User: The target is a rhodanese-like domain-containing protein from Bacillota.

Target sequence: MKELETIAFREIEKYKNDRNCIIIDLRSGEQFREGHVDGAWNIPYEYLEEARSMLPRQKLLLLYCERGGTAMLAGKELMEKGYRVKAAVGGFEH

Starting nanobody binder: DVQLVESGGGLVQPGGSLRLSCAASESIFGMGSMAWYRQGPGEQRELVAVISTRGDSLYADSVKGRFTISRDNAKNMVYLLMSNLRPEDTAVYYCNRLSPSPWGQGTQVTVSS

A model of the two together, with the target as the first chain:
């Protein structure tokens, strides 16, 4: 099984206008409202499986959360389903 | 709590078009992704379209190319433009955000000759 690729959280916003990337904020809608990476889609982790089939397989999914743990879990799940993904180390901390 | 009120449904013939509207009780700008769902007779509610805060959209394969989701943050509105409607699109349509939120009453779309 391939290792999940990672990216430093501070590097994620460099991709906010990259048409080949989708930045996904896995935090709650409330946390997203309080502040988020510009250009991110808010798809809270508990809703990710519901939305998964709509996500493009040909784009790179960049996942972040508050501290990195959820992003690592979600990233492994998506990678096992054949998606291109990197999980952020760190996250959008208060 | 945010209240979302769906409207614009109705009876339409196959091949027809409808535009659904979703009015929010407060600003949708900070709510994150907005979505349309639908629930057909005897079926579970399913996600149909999602739109990001910036206006990028994703669609279920069953409606891709026929449905267009949009948002007007200034008016606190989310829309679903449905074209080339088919009988299998018959459902109650709901808007919501991808977050724990109360469901509205929805708006009925019936596609029948």
């Amino acid at each position: 099984m391939k290792e999940l690729e990672t990216i430093a959280f501070r590097e994620i916003e460099k991709y906010k206008n990259d048409r080949n990337c989708i930045i996904i904020d896995l935090r709650s809608g409330e946390q997203f409202r309080e502040g988020h990476v510009d250009g991110a889609w808010n798809i809270p982790y508990e809703y990710l499986e519901e939305a998964r089939s709509m996500l493009p397989r040909q784009k790179l999914l960049l996942l972040y959360c508050e501290r990195g743990g959820t992003a690592m879990l979600a990233g492994k799940e998506l990678m096992e389903k054949g998606y291109r993904v990197k999980a952020a180390v760190g996250g959008f901390e208060h | 709590d945010v209240q979302l009120v769906e409207s614009g449904g109705g009876l339409v013939q196959p091949g027809g078009s409808l535009r659904l509207s979703c009015a929010a009780s407060e600003s949708i700008f900070g709510m994150g992704s907005m979505a349309w769902y639908r629930q057909g007779p005897g079926e579970q509610r399913e996600l149909v379209a999602v739109i990001s805060t910036r206006g990028d959209s994703l669609y279920a394969d069953s409606v891709k190319g026929r449905f267009t989701i949009s948002r007007d943050n200034a008016k606190n509105m989310v829309y679903l433009l449905m074209s080339n409607l088919r009988p299998e699109d018959t459902a109650v349509y709901y808007c919501n955000r991808l977050s724990p939120s109360p469901w509205g009453q929805g708006t009925q779309v019936t596609v029948s000759s």

Expert: All structures and binding outcomes discussed here are computed predictions, not measurements.

User: Does the L98E, S99N mutant bind more strongly or more weakly than the starting baseline?

Expert: Far more weakly, by prediction. In the binder's CDR3, L98 rests against target I43 and Y47, while S99 makes a backbone hydrogen bond to Y47. The mutant cannot be placed reliably. A charge probably suits this hydrophobic patch poorly, though either change could be responsible.

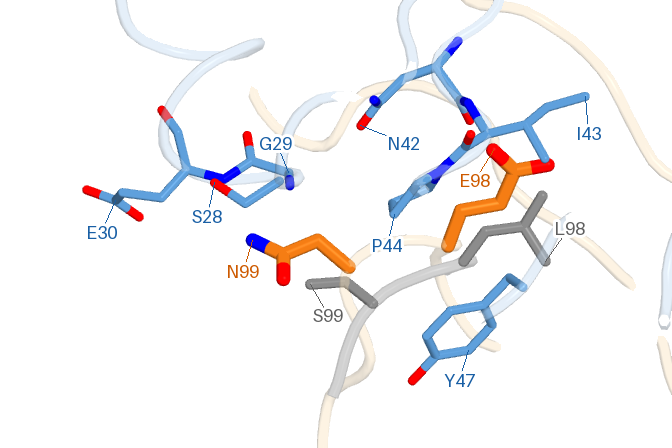
L98E and S99N are overlaid on the baseline pose near target I43, P44 and Y47, with old side chains gray, new ones orange and target residues blue. Here and below, any dashes link polar atoms that lie close in one sampled model; only those that persist from model to model count as bonds in the text.

User: Would you expect Y59F with P100I to destabilise the complex?

Expert: Yes, it is likely destabilised. Binder position 59, in CDR2, only grazes target M54 with either ring, and CDR3 position 100 meets target Y47 before and after. The contacts leave the loss unexplained.

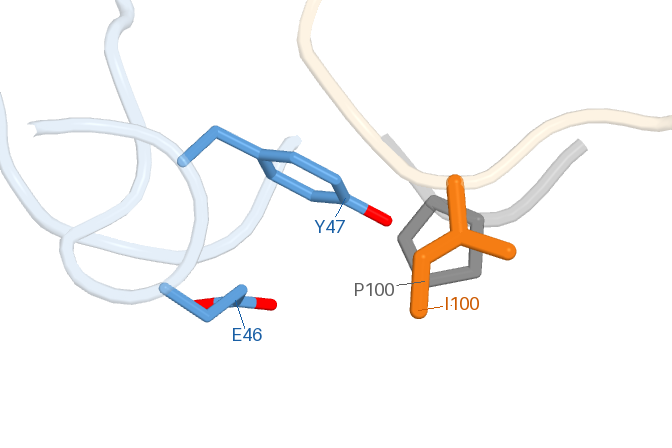
P100I is shown beside target E46 and Y47.

User: Does G32W with P100M enhance affinity over the baseline?

Expert: No, predicted affinity is diminished. In CDR1, binder G32 skims target F32 and N42, whereas tryptophan leans on target R33. Binder position 100 leaves target Y47 and only brushes R33. Binder S99 gains contact with target P44, but binder S33 loses its hydrogen bond to the target's N42 backbone, suggesting that the added bulk shifts the loops.

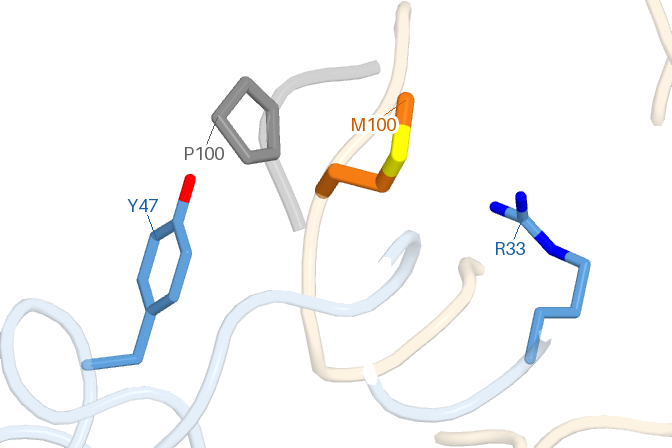
P100M is shown with target R33 and Y47.

User: Is the D56M mutant a better binder than the baseline?

Expert: No, it is predicted to be poorer. Both side chains at this CDR2 position lie against target W41, so the more hydrophobic one brings no new partner.

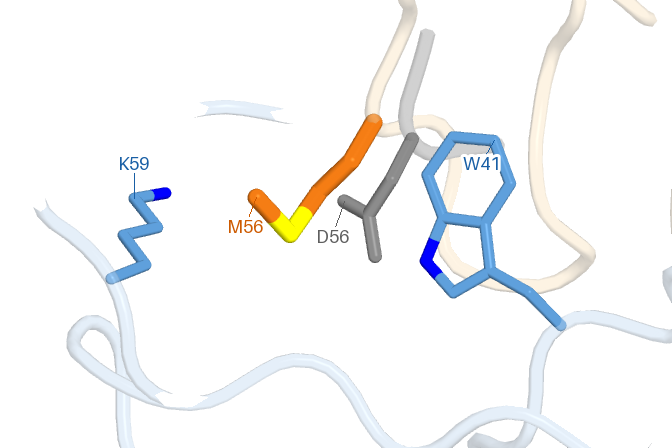
D56M appears beside target W41 and K59.

User: What is the expected effect on affinity of V50L with L98E?

Expert: A decrease. Binder V50, in CDR2, sits against target W41 and M54, and binder L98 against target I43 and Y47. The mutant's placement is uncertain. Glutamate at 98 is again a suspect, but leucine could also crowd position 50.

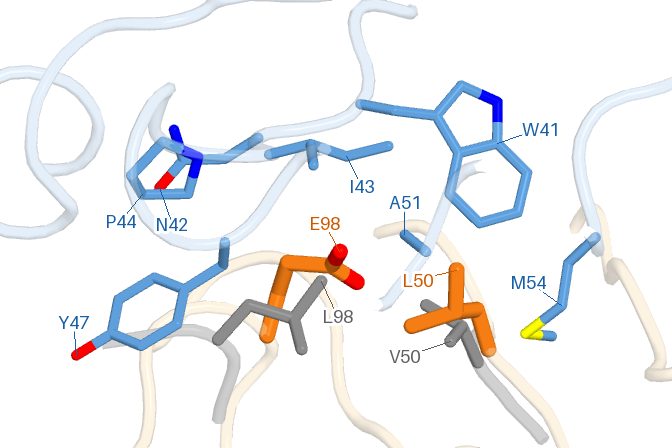
V50L and L98E are shown with target W41, I43, Y47 and M54.

User: Is S33T with R54T expected to increase affinity?

Expert: Yes, an increase is expected, and both changes enter the baseline. Binder T33 keeps the hydrogen bond to the target's N42 backbone and adds packing against W41, plausibly through its extra methyl group. In CDR2, T54 has no lasting contact, giving up arginine's hydrogen bonds to target N17 and the K16 backbone, and its contact with G39. Neither change can be credited alone.

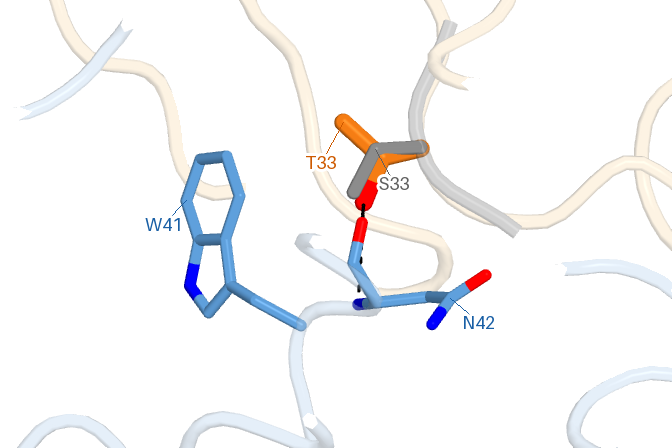
S33T is shown with target W41 and N42.

User: Stronger or weaker: which describes D56L on this new baseline?

Expert: Weaker, as modelled. Leucine touches target W41 just as aspartate does. The contacts give no cause, but two hydrophobic replacements have now lost, hinting that this site prefers a polar or charged group.

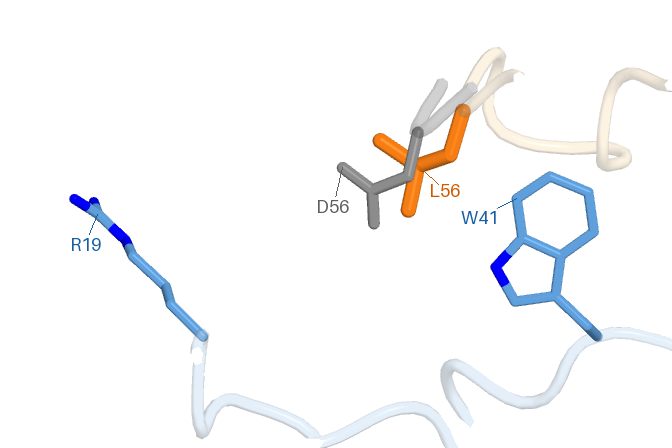
D56L appears with target R19 and W41.

User: Would T53I destabilise the complex?

Expert: No, the complex is predicted to be stabilised, and T53I is kept. Threonine at this CDR2 position hardly reaches target F32, while isoleucine packs against it. A larger, nonpolar side chain probably covers the aromatic ring better.

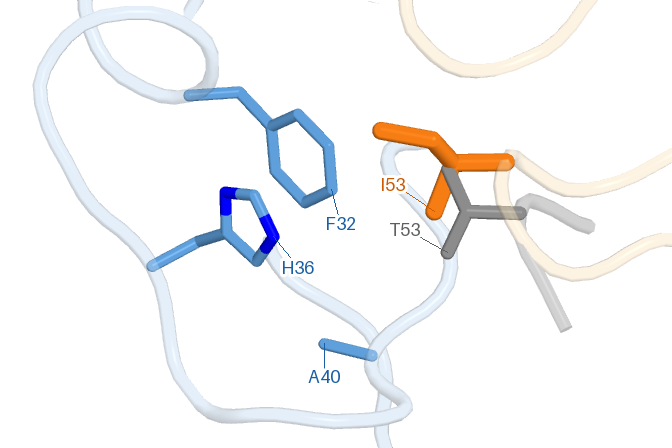
T53I is shown with target F32, H36 and A40.

User: Does the I51Y, P100I mutant show enhanced affinity?

Expert: No, computed affinity is greatly diminished. In the baseline, binder I51 in CDR2 only brushes target W41, as binder P100 does target Y47. No dependable pose emerges for the mutant. Such light contacts suggest that these residues may matter more for the binder's own shape.

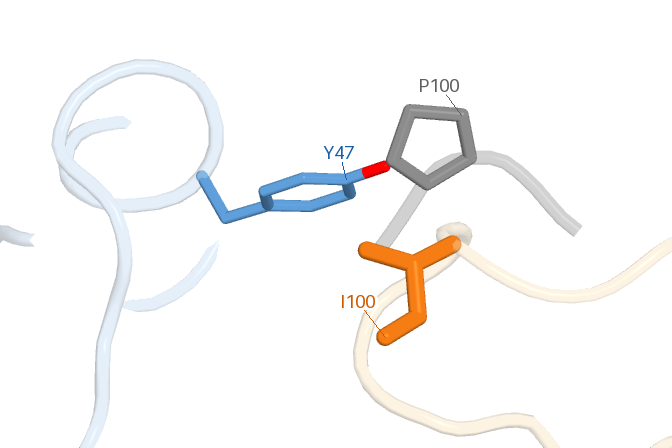
P100I is overlaid on the baseline pose beside target Y47.

User: Does S99L make a better binder?

Expert: No, a much poorer one is predicted. The backbone hydrogen bond to target Y47 survives, so the contacts do not account for the drop. Leucine may be too bulky or too nonpolar here.

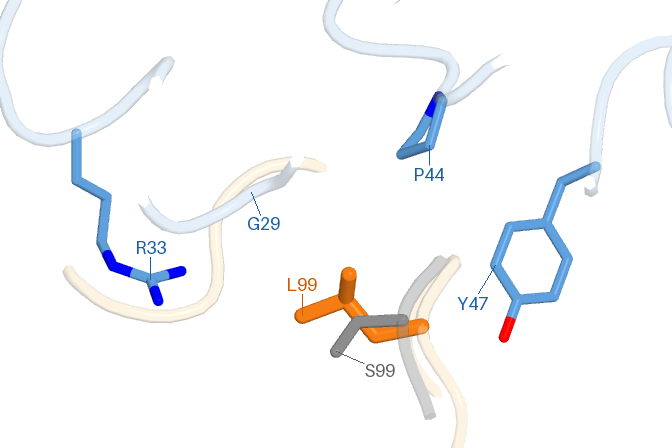
S99L appears among target G29, R33, P44 and Y47.

User: What should T33I with L98F do to affinity?

Expert: A large decrease is expected. Binder I33 contacts target W41 and I43 but has no hydroxyl to bond with the N42 backbone. Binder F98 keeps target I43 and Y47 and adds A51, while the binder's framework L47 loses target E50. The missing hydrogen bond is a plausible cause, though this pair cannot establish it.

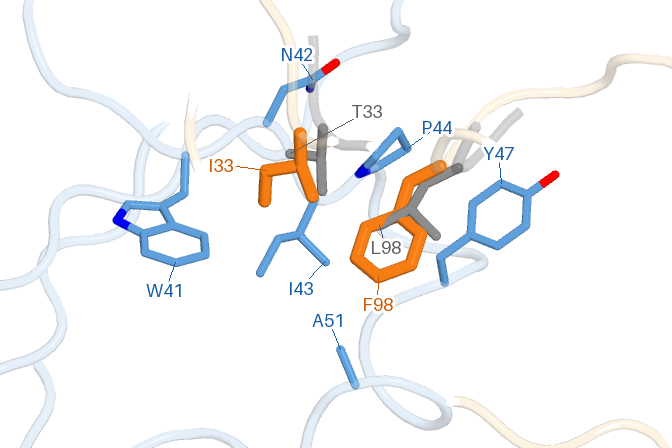
T33I and L98F are shown with target W41, N42, I43, Y47 and A51.

User: Is L98F with S99T expected to raise affinity?

Expert: Yes, a rise is expected, and both join the baseline. Binder F98 spreads over target P44 as well as I43 and Y47, and binder T99 retains the backbone hydrogen bond to Y47. The broader ring may fill this patch better, although threonine could contribute. Since F98 is compatible with a gain, T33I looks the likelier problem in the previous mutant.

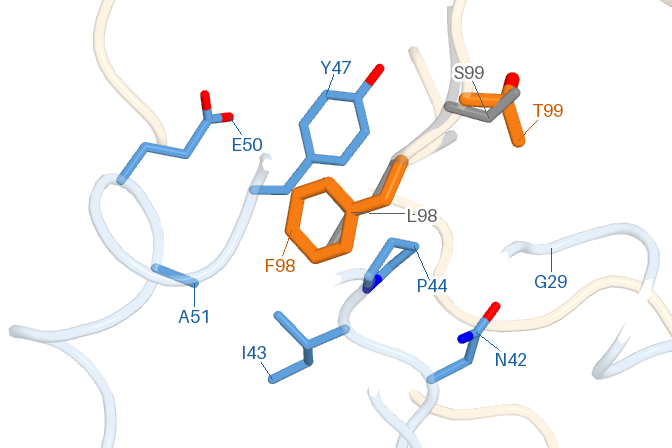
L98F and S99T are shown with target I43, P44 and Y47.

User: Does G30N with I53R enhance affinity over that baseline?

Expert: No, predicted affinity is comparable, so the baseline stands. Binder R53 still covers target F32, and adds packing and a hydrogen bond with H36 and a salt bridge with D38. In CDR1, N30 grazes target H36 besides F32 and R33. However, binder R97 now lies near target R33, and repulsion between them, or the cost of desolvating arginine, may offset the gains.

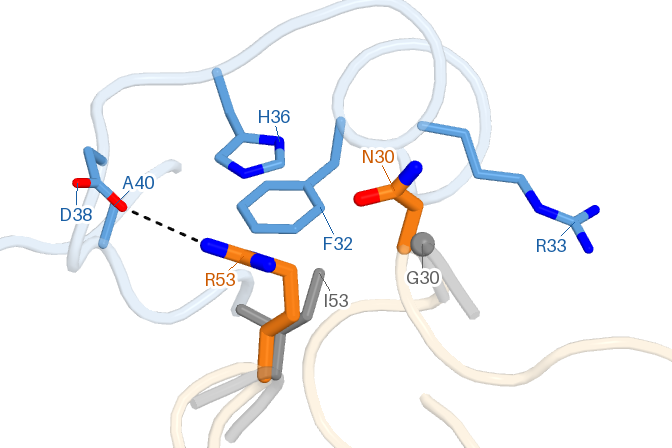
G30N and I53R appear with target F32, R33, H36 and D38.

User: Is binding stronger or weaker with P100F?

Expert: Much weaker, in the prediction. Proline makes only glancing contact with target Y47, and phenylalanine gains a backbone hydrogen bond to it, so the contacts offer no explanation. Proline's rigidity may help shape CDR3, consistent with every mutant that replaces it faring worse.

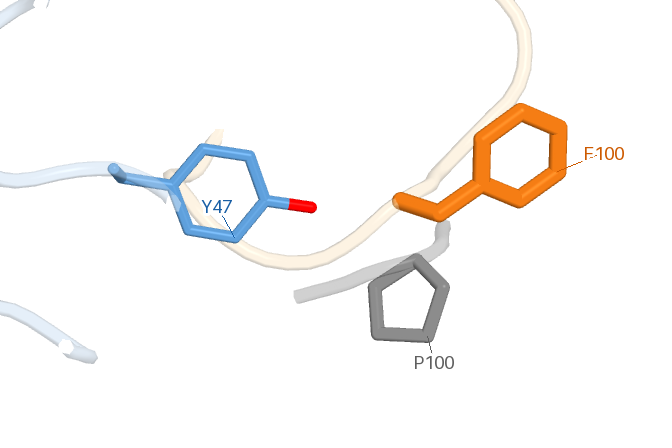
P100F is shown beside target Y47.

User: Would you expect G32M with L58N to destabilise the complex?

Expert: Yes, severe destabilisation is predicted, with no trustworthy pose. Binder G32 scarcely meets target F32 and N42, but binder L58, in CDR2, nestles against target W41 and M54. Polar asparagine probably serves that surface poorly, though G32M may share the blame.

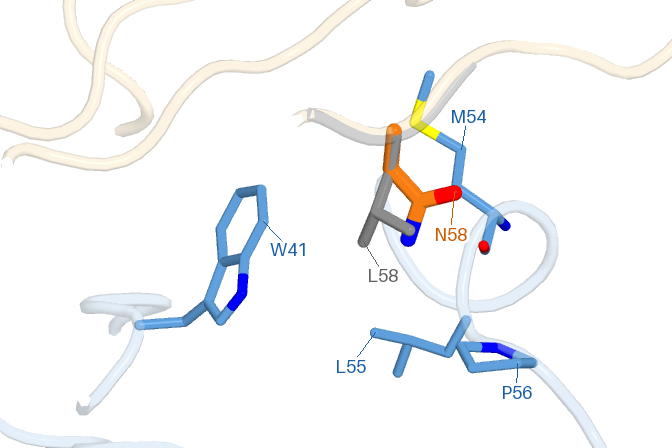
L58N is overlaid on the baseline pose near target W41, M54, L55 and P56.

User: Is the S27I, T99V mutant a better binder than the baseline?

Expert: No, it is modelled as poorer. CDR1 position 27 loses its faint contact with target R33, while binder V99 keeps the backbone hydrogen bond to target Y47. Valine resembles threonine in shape, so the hydroxyl may matter, but S27I could equally be responsible.

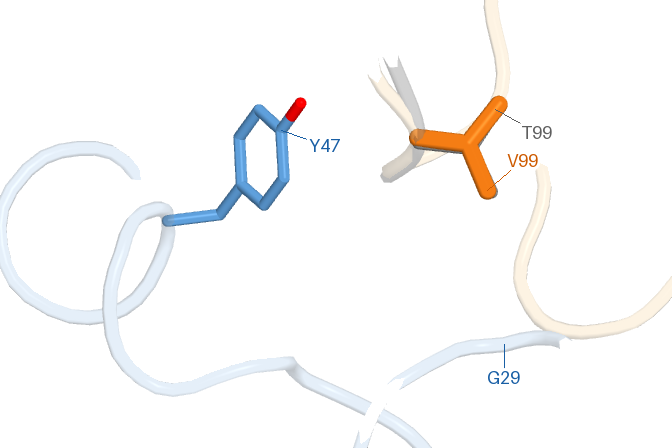
T99V appears with target G29 and Y47.

User: What is the expected effect of G32M alone?

Expert: A decrease in predicted affinity. Glycine's light contacts with target F32 and N42 disappear, and neighbouring binder T33 comes away from target W41. As with the mutant containing G32W, a large side chain here seems to disturb position 33.

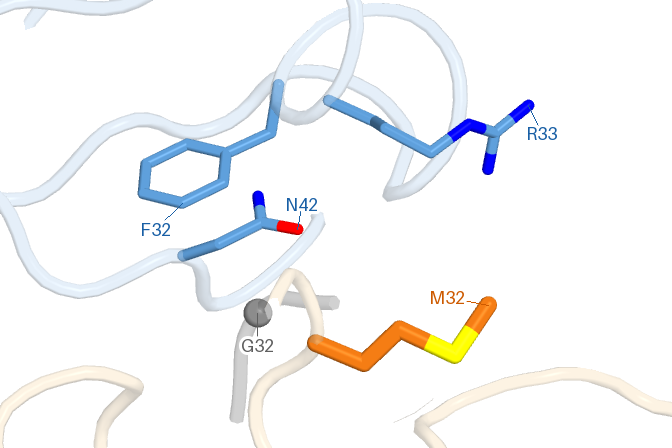
G32M is shown with target F32, R33 and N42.

User: Is F98S expected to increase affinity?

Expert: No, a large decrease is expected. The change removes the ring that covers target I43, P44 and Y47, and the binder no longer settles into a reliable position. Small, polar serine presumably cannot replace that packing.

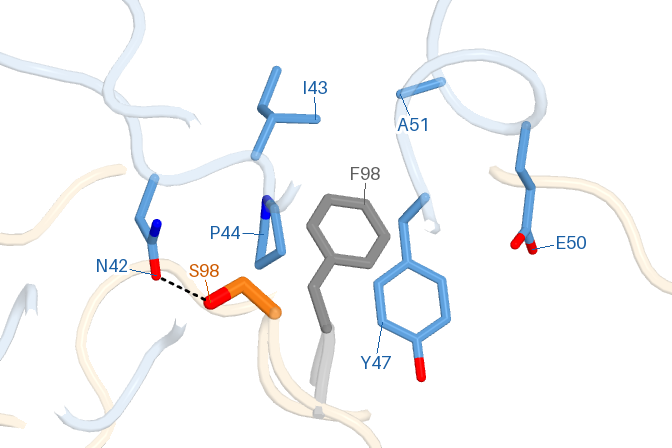
F98S is shown with target I43, P44 and Y47.

User: Which design is best overall, and what does this target want from a binder?

Expert: The best carries S33T, T53I, R54T, L98F and S99T, and is predicted to bind far better than the start.

Final sequence: DVQLVESGGGLVQPGGSLRLSCAASESIFGMGTMAWYRQGPGEQRELVAVISITGDSLYADSVKGRFTISRDNAKNMVYLLMSNLRPEDTAVYYCNRFTPSPWGQGTQVTVSS

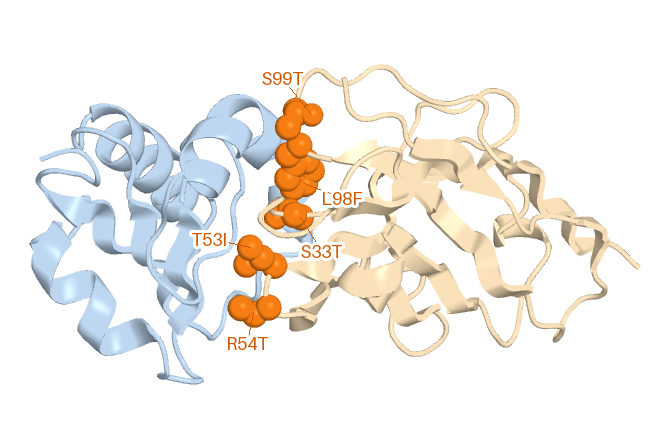
The whole final complex shows the target in pale blue and the binder in pale orange, with side chains that differ from the start as orange spheres.

The predictions favor hydrophobic packing supported by a few hydrogen bonds. In the confidently modelled final interface, binder F98 covers target I43, P44 and Y47, a patch that appears to need a large nonpolar side chain. Binder T33, V50, S52, D56 and L58 surround target W41, with V50 and L58 also reaching target M54. From the binder's framework, L47 meets target A51 and M54, and Y37 hydrogen bonds to target E50. In CDR1, M31 rests on target R33.

At binder position 33, the predictions favor a small hydroxyl-bearing residue that bonds to the target's N42 backbone, and serine or threonine also suits position 99. Position 53 does well with enough reach to pack against target F32.

They favor keeping binder G32, D56 and P100, and avoiding bulk at 32, hydrophobic replacements at 56, leucine at 99 and serine at 98. Glutamate at 98, isoleucine at 33 and asparagine at 58 also look unfavorable, though each appears only alongside another change. Extra contacts alone do not guarantee better predicted binding.